A site that mixes exposed charges with nonpolar patches asks a binder to pair ions and bury hydrocarbon side by side, without stranding polar groups away from water. The target here, a DNA ligase, presents such a surface: mostly helical, with arginines and acidic residues near leucine, valine and tyrosine side chains.

Target sequence: MNRDLAYALIERRRRQILVHSILYYKLDRPLIADHVYDKWAQELIRLQTDYPDIAAHVGYHDEAFQSFTSSTGFDLPLDDPAANRVARDLLTYSERTTK

Starting minibinder, 86 residues: SRLRREIEETKEKILREAEKIEDPDLKRAVGQVRDMRLYDPKFRRKLKDLLKALRRFRRTGSKKDQERLIEAVKKVIKLYHVELLQ

The predicted pose of the binder on its target:
């Protein structure tokens, strides 16, 4: 995998994992199935293992995700204000686009 | 990288212009870009389109330009949220 693609995918998976962890653990409003979450979490763990120098310098919760080695977001920064705003905006978007 | 820098610069310009919006619902919708992190050329293009529509609306105040701004905002919101879900 090219390193620019790895950078982009690590950042994307961190955003997804943090936001969906907030939806599940804080808001009790999950928007994805557990197996989707687990798949993305395992992919993130693999990418960070394969590209540890990139993972250290993504610029999105680098310290919190440094120890992300299980497939659960239990210990992630679930009170982060920006991530909580994104999670709530995603709920609003989902409600307006769901029939 | 240049892509990341361009995206963050465009977001800053959008947010600066958005502070001047009087309609609180429109201001809140445009303000969502503050928390959006997606370093992708498609996102850069949609942000540039949003900035252009916002600046035009700020100049004219017309209903037509407001509608164009709303459509540009919807495209940004859709791309970002679909990306979070897939």
């Amino acid at each position: 995998m090219n390193r620019d693609l790895a950078y982009a995918l690590i950042e994307r998976r961190r955003r997804q994992i943090l936001v969906h962890s907030i939806l599940y653990y804080k808001l009790d409003r999950p928007l994805i199935a557990d197996h989707v979450y687990d798949k993305w979490a395992q992919e993130l763990i693999r990418l960070q293992t394969d590209y540890p120098d990139i993972a250290a310098h993504v610029g999105y919760h680098d310290e919190a995700f440094q120890s992300f080695t299980s497939s659960t977001g239990f210990d992630l920064p679930l009170d982060d204000p920006a991530a909580n705003r994104v999670a709530r905006d995603l709920l609003t978007y989902s409600e307006r686009t769901t029939k | 990288s240049r892509l990341r820098r361009e995206i963050e610069e465009t977001k800053e310009k959008i947010l600066r212009e958005a502070e001047k919006i009087e309609d609180p619902d429109l201001k809140r919708a445009v303000g969502q870009v503050r928390d959006m992190r997606l370093y992708d050329p498609k996102f850069r293009r949609k942000l540039k389109d949003l900035l252009k529509a916002l600046r035009r609306f700020r100049r004219t105040g017309s209903k037509k330009d407001q509608e164009r701004l709303i459509e540009a905002v919807k495209k940004v919101i859709k791309l970002y949220h679909v990306e979070l879900l897939q």

The starting binder meets the target through Arg4 in helix 1, Gln32 and Asp35 in helix 2, Arg37 in the following loop, and the end of helix 4 through the terminal Gln86. Each round alters the baseline, meaning the best design so far, and is judged against it. All structures and effects on binding come from computation, not from measurement.

In round 1, predicted affinity is lost as a result of I77Y. Binder Ile77, in helix 4, only grazes target Tyr93. Tyrosine brings a larger ring and a hydroxyl, but the variant cannot be placed reliably on the target, so contacts do not explain the loss. Ile77 stays.

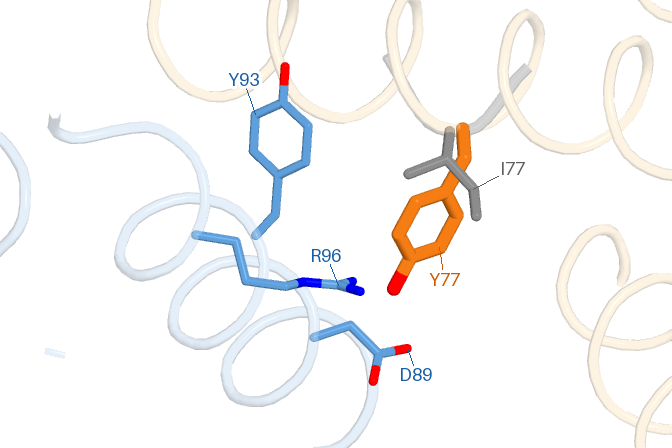
I77Y near target Asp89, Tyr93 and Arg96, with the old side chain gray, the new one orange and target residues blue. Each close-up shows one of several predicted models, with close polar atoms joined by dashes; only those that persist from model to model count as bonds in the text.

In round 2, the binder bearing D35E/Y80F is predicted to underperform the baseline. Binder Asp35 rests against target Ala82 and forms a salt bridge with target Arg85, while binder Tyr80 in helix 4 lies against target Arg15. The changes lengthen the acid and remove the ring's hydroxyl. No dependable complex emerges, neither change can be blamed alone, and both are dropped.

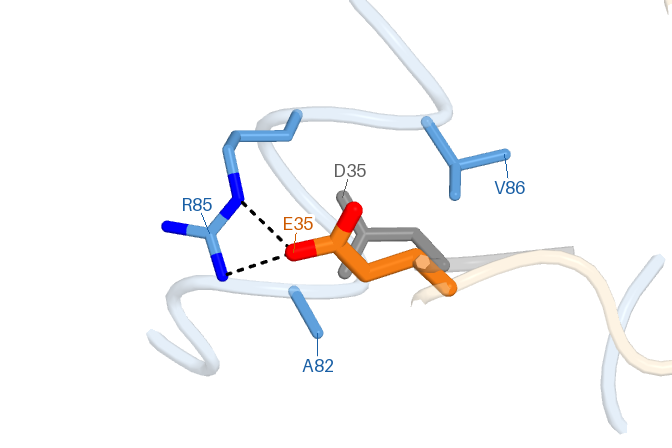
D35E beside target Ala82, Arg85 and Val86.

In round 3, E83R leaves the binder's modelled hold looser than the baseline's. Binder Glu83, in helix 4, pairs with target Arg12 and Arg15 and makes backbone hydrogen bonds to target Arg12 and Gln16. The variant's position is uncertain, but repulsion is a plausible cause, since a cation replaces an anion beside arginines. Glu83 is retained.

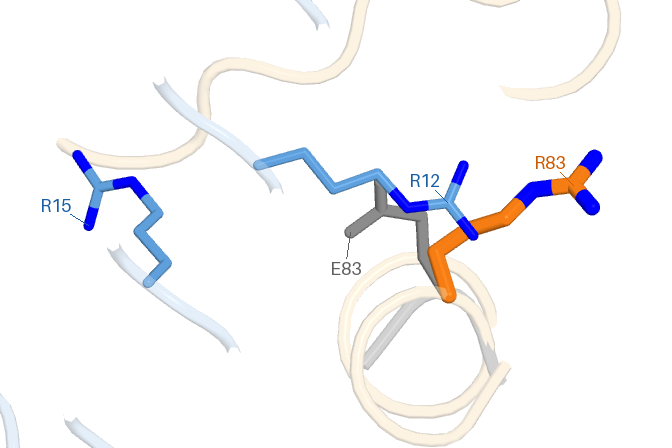
E83R beside target Arg12 and Arg15.

Round 4 brings Q32Y: a worse binder, by prediction. Binder Gln32 lies against target Asp89. A rigid aromatic ring may suit this charged neighbor less well than a flexible amide, although no reliable arrangement of the variant is available to show it. The change is discarded.

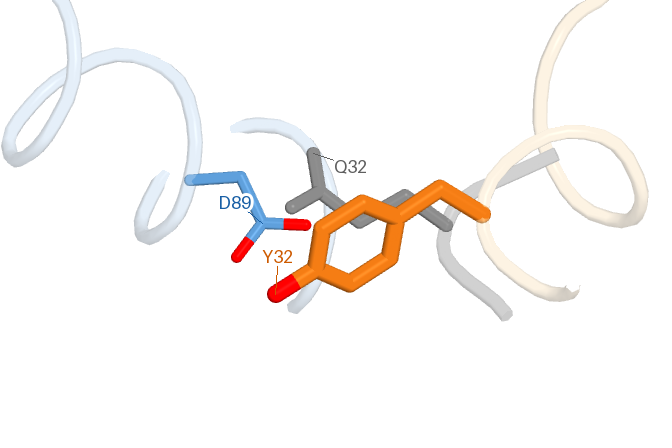
Q32Y beside target Asp89.

With R37K in place in round 5, the binder is expected to underperform the baseline. Binder Arg37 forms a salt bridge with target Glu11, hydrogen-bonds to the backbone of target Gly59, leans on target Tyr60 and makes a backbone hydrogen bond to target Arg15. Lysine keeps the charge but yields no trustworthy complex, suggesting that the flat guanidinium and its spread of hydrogen-bond donors matter. Arg37 stays.

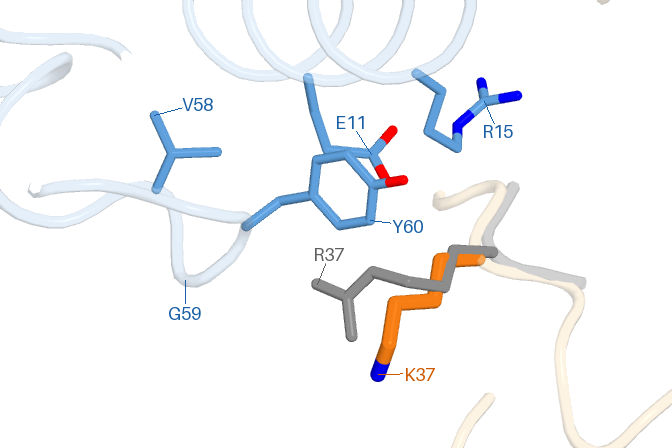
R37K among target Glu11, Arg15, Val58, Gly59 and Tyr60.

In round 6, computed affinity falls as a result of L85M. Binder Leu85, at the end of helix 4, makes a nonpolar contact with target Leu90. Methionine is also hydrophobic, but unbranched and more flexible. Its contacts cannot be assigned, so a preference for leucine's shape is only an inference. The baseline stands.

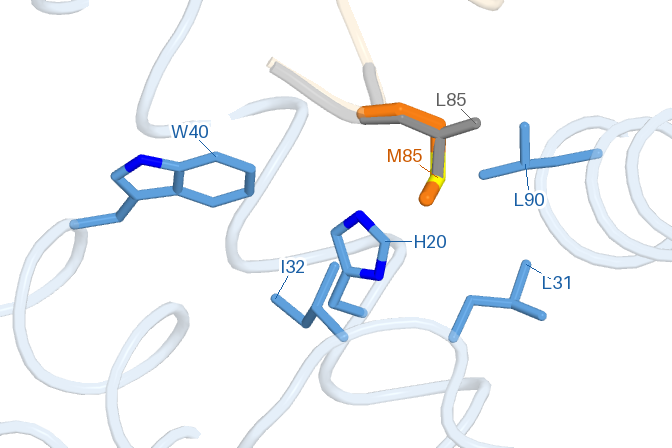
L85M with target His20, Leu31, Ile32, Trp40 and Leu90.

In round 7, the binder bearing L85Y trails the baseline in predicted binding. The compact leucine that meets target Leu90 gives way to a bulky ring with a polar tip. The site may not accommodate that shape, though the variant's placement is too uncertain to show a clash. Leu85 is kept.

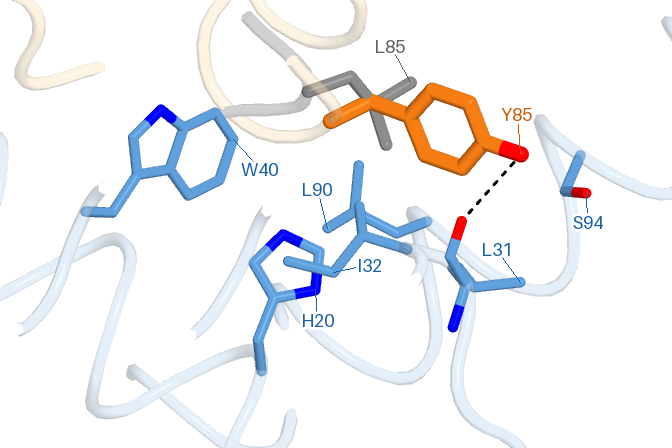
L85Y with target His20, Leu31, Ile32, Trp40, Leu90 and Ser94.

In round 8, L85N loosens the predicted grip on the target. Asparagine branches much as leucine does, but its amide is costly to strip of water and probably a poor partner for target Leu90. The variant finds no well-defined binding mode and is set aside.

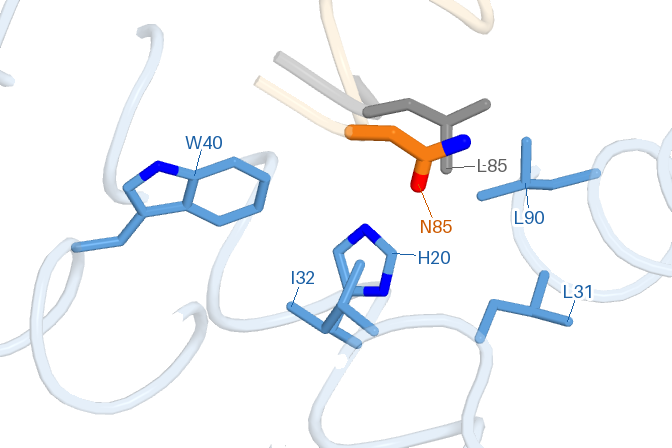
L85N with target His20, Leu31, Ile32, Trp40 and Leu90.

Round 9 brings Y80R/E83D: essentially no change in predicted binding. Where binder Tyr80 lies against target Arg15, Arg80 touches target Val86 and pairs with target Asp89. The shorter binder Asp83 keeps the salt bridge to target Arg12 and the backbone bond to Gln16, but loses the bridge to Arg15 and the backbone bond to Arg12.

Elsewhere, binder Leu84 gains contact with target Val19, binder Arg37 approaches the like charge of target Arg15, and binder Arg4 and Asp35 lose their hydrogen bond and salt bridge, respectively. Gains and losses may cancel. Neither change is carried forward.

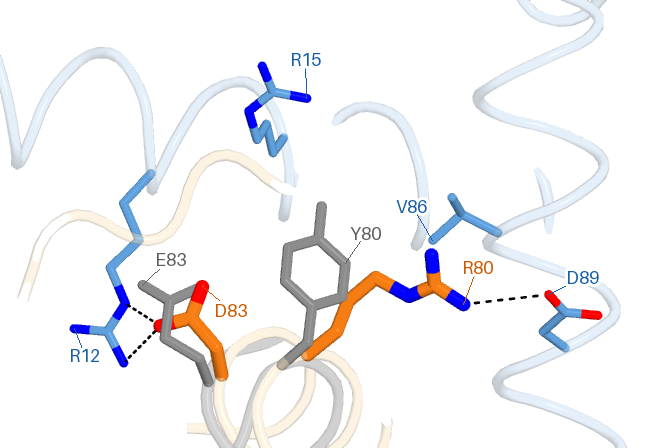
Y80R/E83D with target Arg12, Arg15, Val86 and Asp89.

With Y80I/L85D in place in round 10, the modelled binder falls short of the baseline. Helix 4 gives up the ring beside target Arg15 and the leucine beside target Leu90, and no credible complex results. A carboxylate facing nonpolar surface is a likely liability, but the two changes are not separated. Both are dropped.

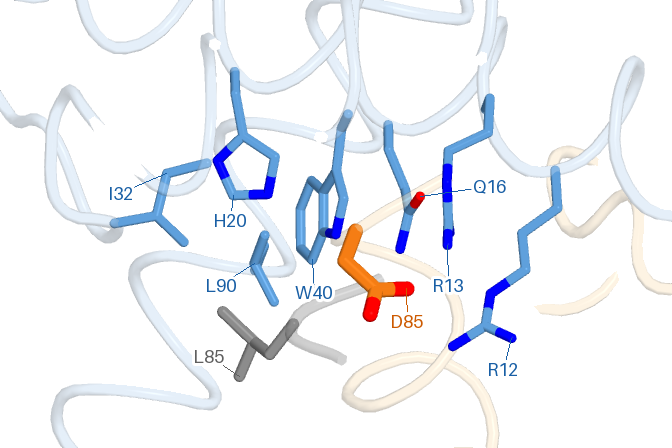
L85D laid onto the earlier design's pose, near target Arg12, Gln16, His20, Ile32, Trp40 and Leu90.

In round 11, L85A results in a loss of predicted affinity. The variant's geometry is unresolved, but a methyl group probably cannot cover target Leu90 as leucine does. Together with the earlier substitutions, this suggests that binder position 85 needs a particular size and shape as well as hydrophobicity. Leu85 remains.

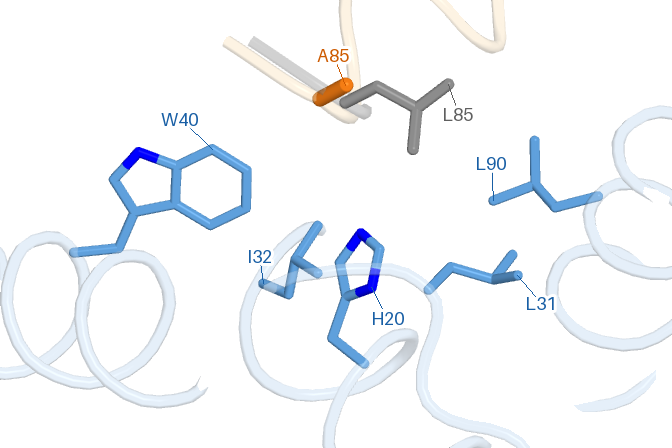
L85A with target His20, Leu31, Ile32, Trp40 and Leu90.

In round 12, the binder bearing R44A is predicted to outperform the baseline by a large margin. Neither arginine nor alanine at this helix 3 position makes lasting contact with the target. Elsewhere, binder Asp35 settles against target Arg85, and binder Tyr80 leaves target Arg15. These shifts hardly explain so large a gain. Alanine may stabilize the helix, or removing a positive charge may ease the approach to an arginine-rich site. R44A enters the baseline.

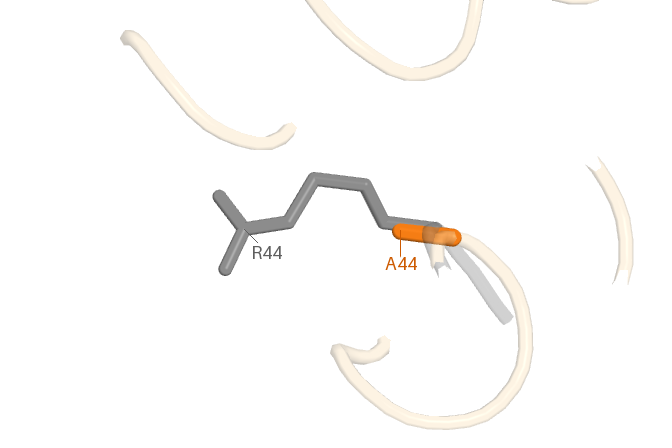
R44A, with no target residue close enough to be drawn.

In round 13, L38K leaves the computed hold on the target tighter. This binder loop residue only brushes target Arg15, whether as leucine or lysine, and binder Glu83 loses its salt bridge with target Arg12. The contacts do not account for the gain, although lysine may suit a water-exposed loop better than leucine. L38K is carried forward with R44A.

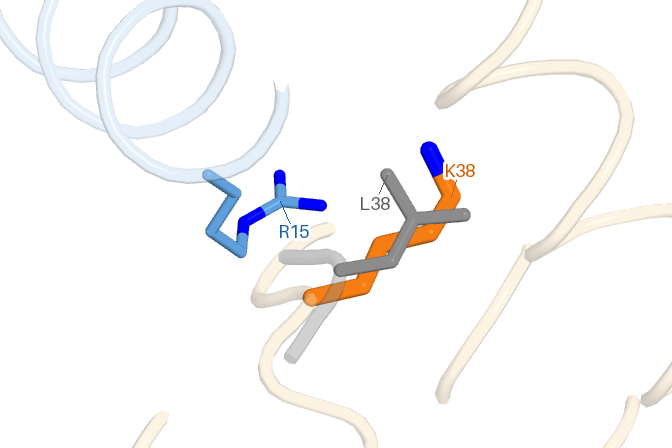
L38K near target Arg15.

Round 14 brings I77F/H81Y: a better binder, as modelled. In the current baseline, binder Ile77 rests on target Tyr93, and binder His81 on target Asp89, Leu90 and Tyr93. Phe77 and Tyr81 keep those partners, while target Tyr93 gains contact with binder Val82 and loses it with binder Lys78. The larger aromatic side chains of helix 4 may cover this patch more fully, but neither can be credited alone. Both join the baseline.

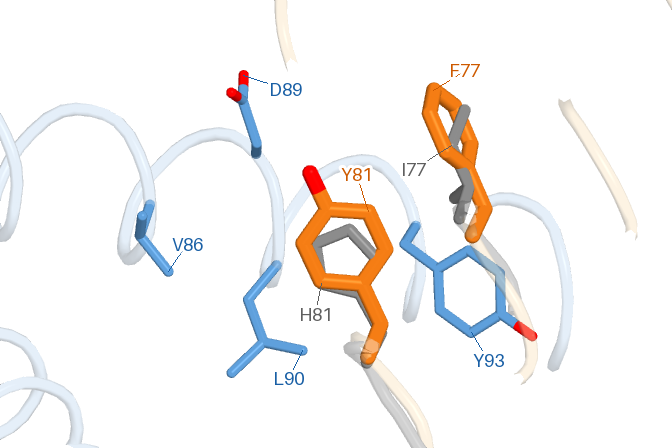
I77F/H81Y with target Val86, Asp89, Leu90 and Tyr93.

With R4K in place in round 15, the binder appears to match the baseline in predicted affinity. Binder Arg4 hydrogen-bonds to target Tyr7, whereas Lys4 has no persistent partner. That bond seems to contribute little, perhaps because water readily replaces it. The baseline keeps Arg4.

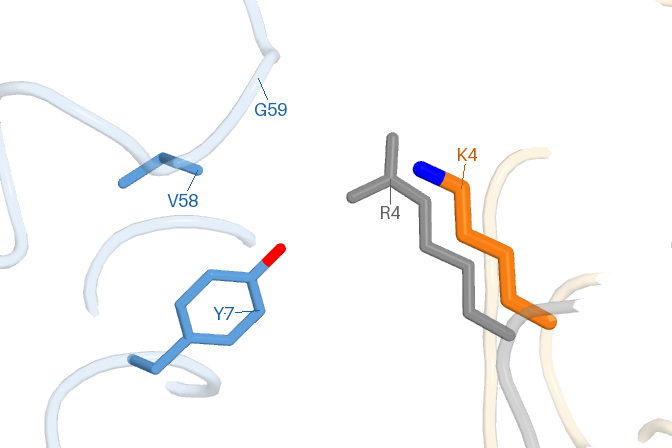
R4K near target Tyr7, Val58 and Gly59.

In round 16, predicted affinity is lost as a result of D35E, here tested alone. Binder Glu35 keeps the aspartate's contacts with target Ala82 and Arg85, including the salt bridge, and also reaches target Val86. The contacts therefore do not explain the loss; the longer chain may cost more to immobilize or fit with some strain. Asp35 stays.

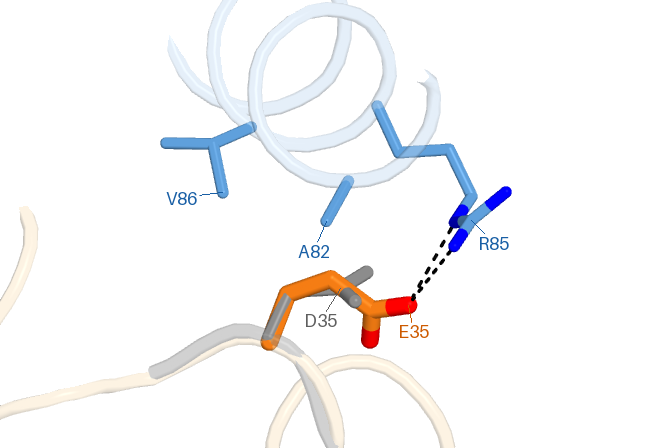
D35E with target Ala82, Arg85 and Val86.

In round 17, the binder bearing R28N is computed to perform much like the baseline. Neither residue at this helix 2 position engages the target consistently. Binder Arg37 comes near the like charge of target Arg15, and binder Glu83 loses its salt bridge to that arginine, with little net effect. Removing a positive charge thus does not seem to help everywhere. The change is not adopted.

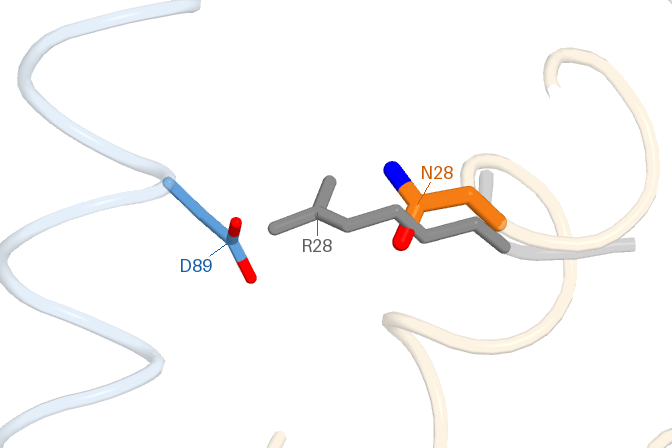
R28N near target Asp89.

The best design overall carries L38K/R44A/I77F/H81Y. It is predicted to bind far better than the starting design, and its interface is modelled with confidence.

Final sequence: SRLRREIEETKEKILREAEKIEDPDLKRAVGQVRDMRKYDPKFARKLKDLLKALRRFRRTGSKKDQERLIEAVKKVFKLYYVELLQ

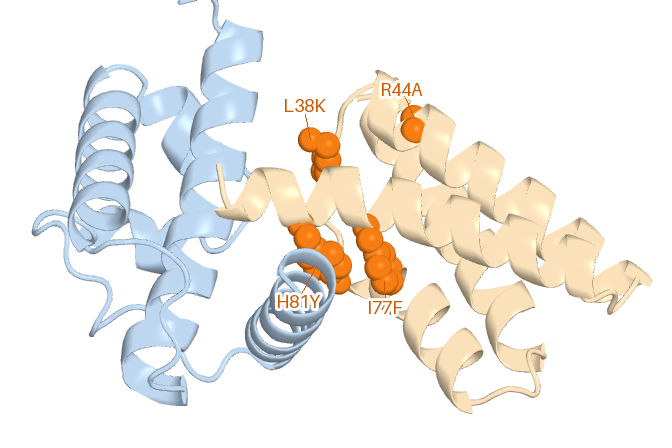
The whole final complex, with the target pale blue, the binder pale orange and the side chains that differ from the start as orange spheres.

The predictions favor a binder whose helix 4 presents nonpolar and aromatic surface. Binder Phe77, Tyr81 and Val82 gather around target Tyr93, with the two aromatic changes supported only as a pair. Binder Leu84 lies against target Arg15, Gln16 and Leu90, and binder Leu85 against target Leu31 and Leu90, where leucine is preferred to every alternative tried. Around this patch, the favored binder residues are an acid at 83 for target Arg12 and Arg15, arginine at 37 for target Glu11, Gly59 and Tyr60, the short aspartate at 35 for target Arg85, and glutamine at 32 beside target Asp89.

Alanine at binder position 44 and lysine at 38 are favored despite little or no direct contact, while positions 4 and 28 tolerate the changes tried. On the binder, the predictions argue against reversing the charge at 83, placing tyrosine at 32 or 77, and assuming that conservative swaps such as R37K, D35E or L85M come free.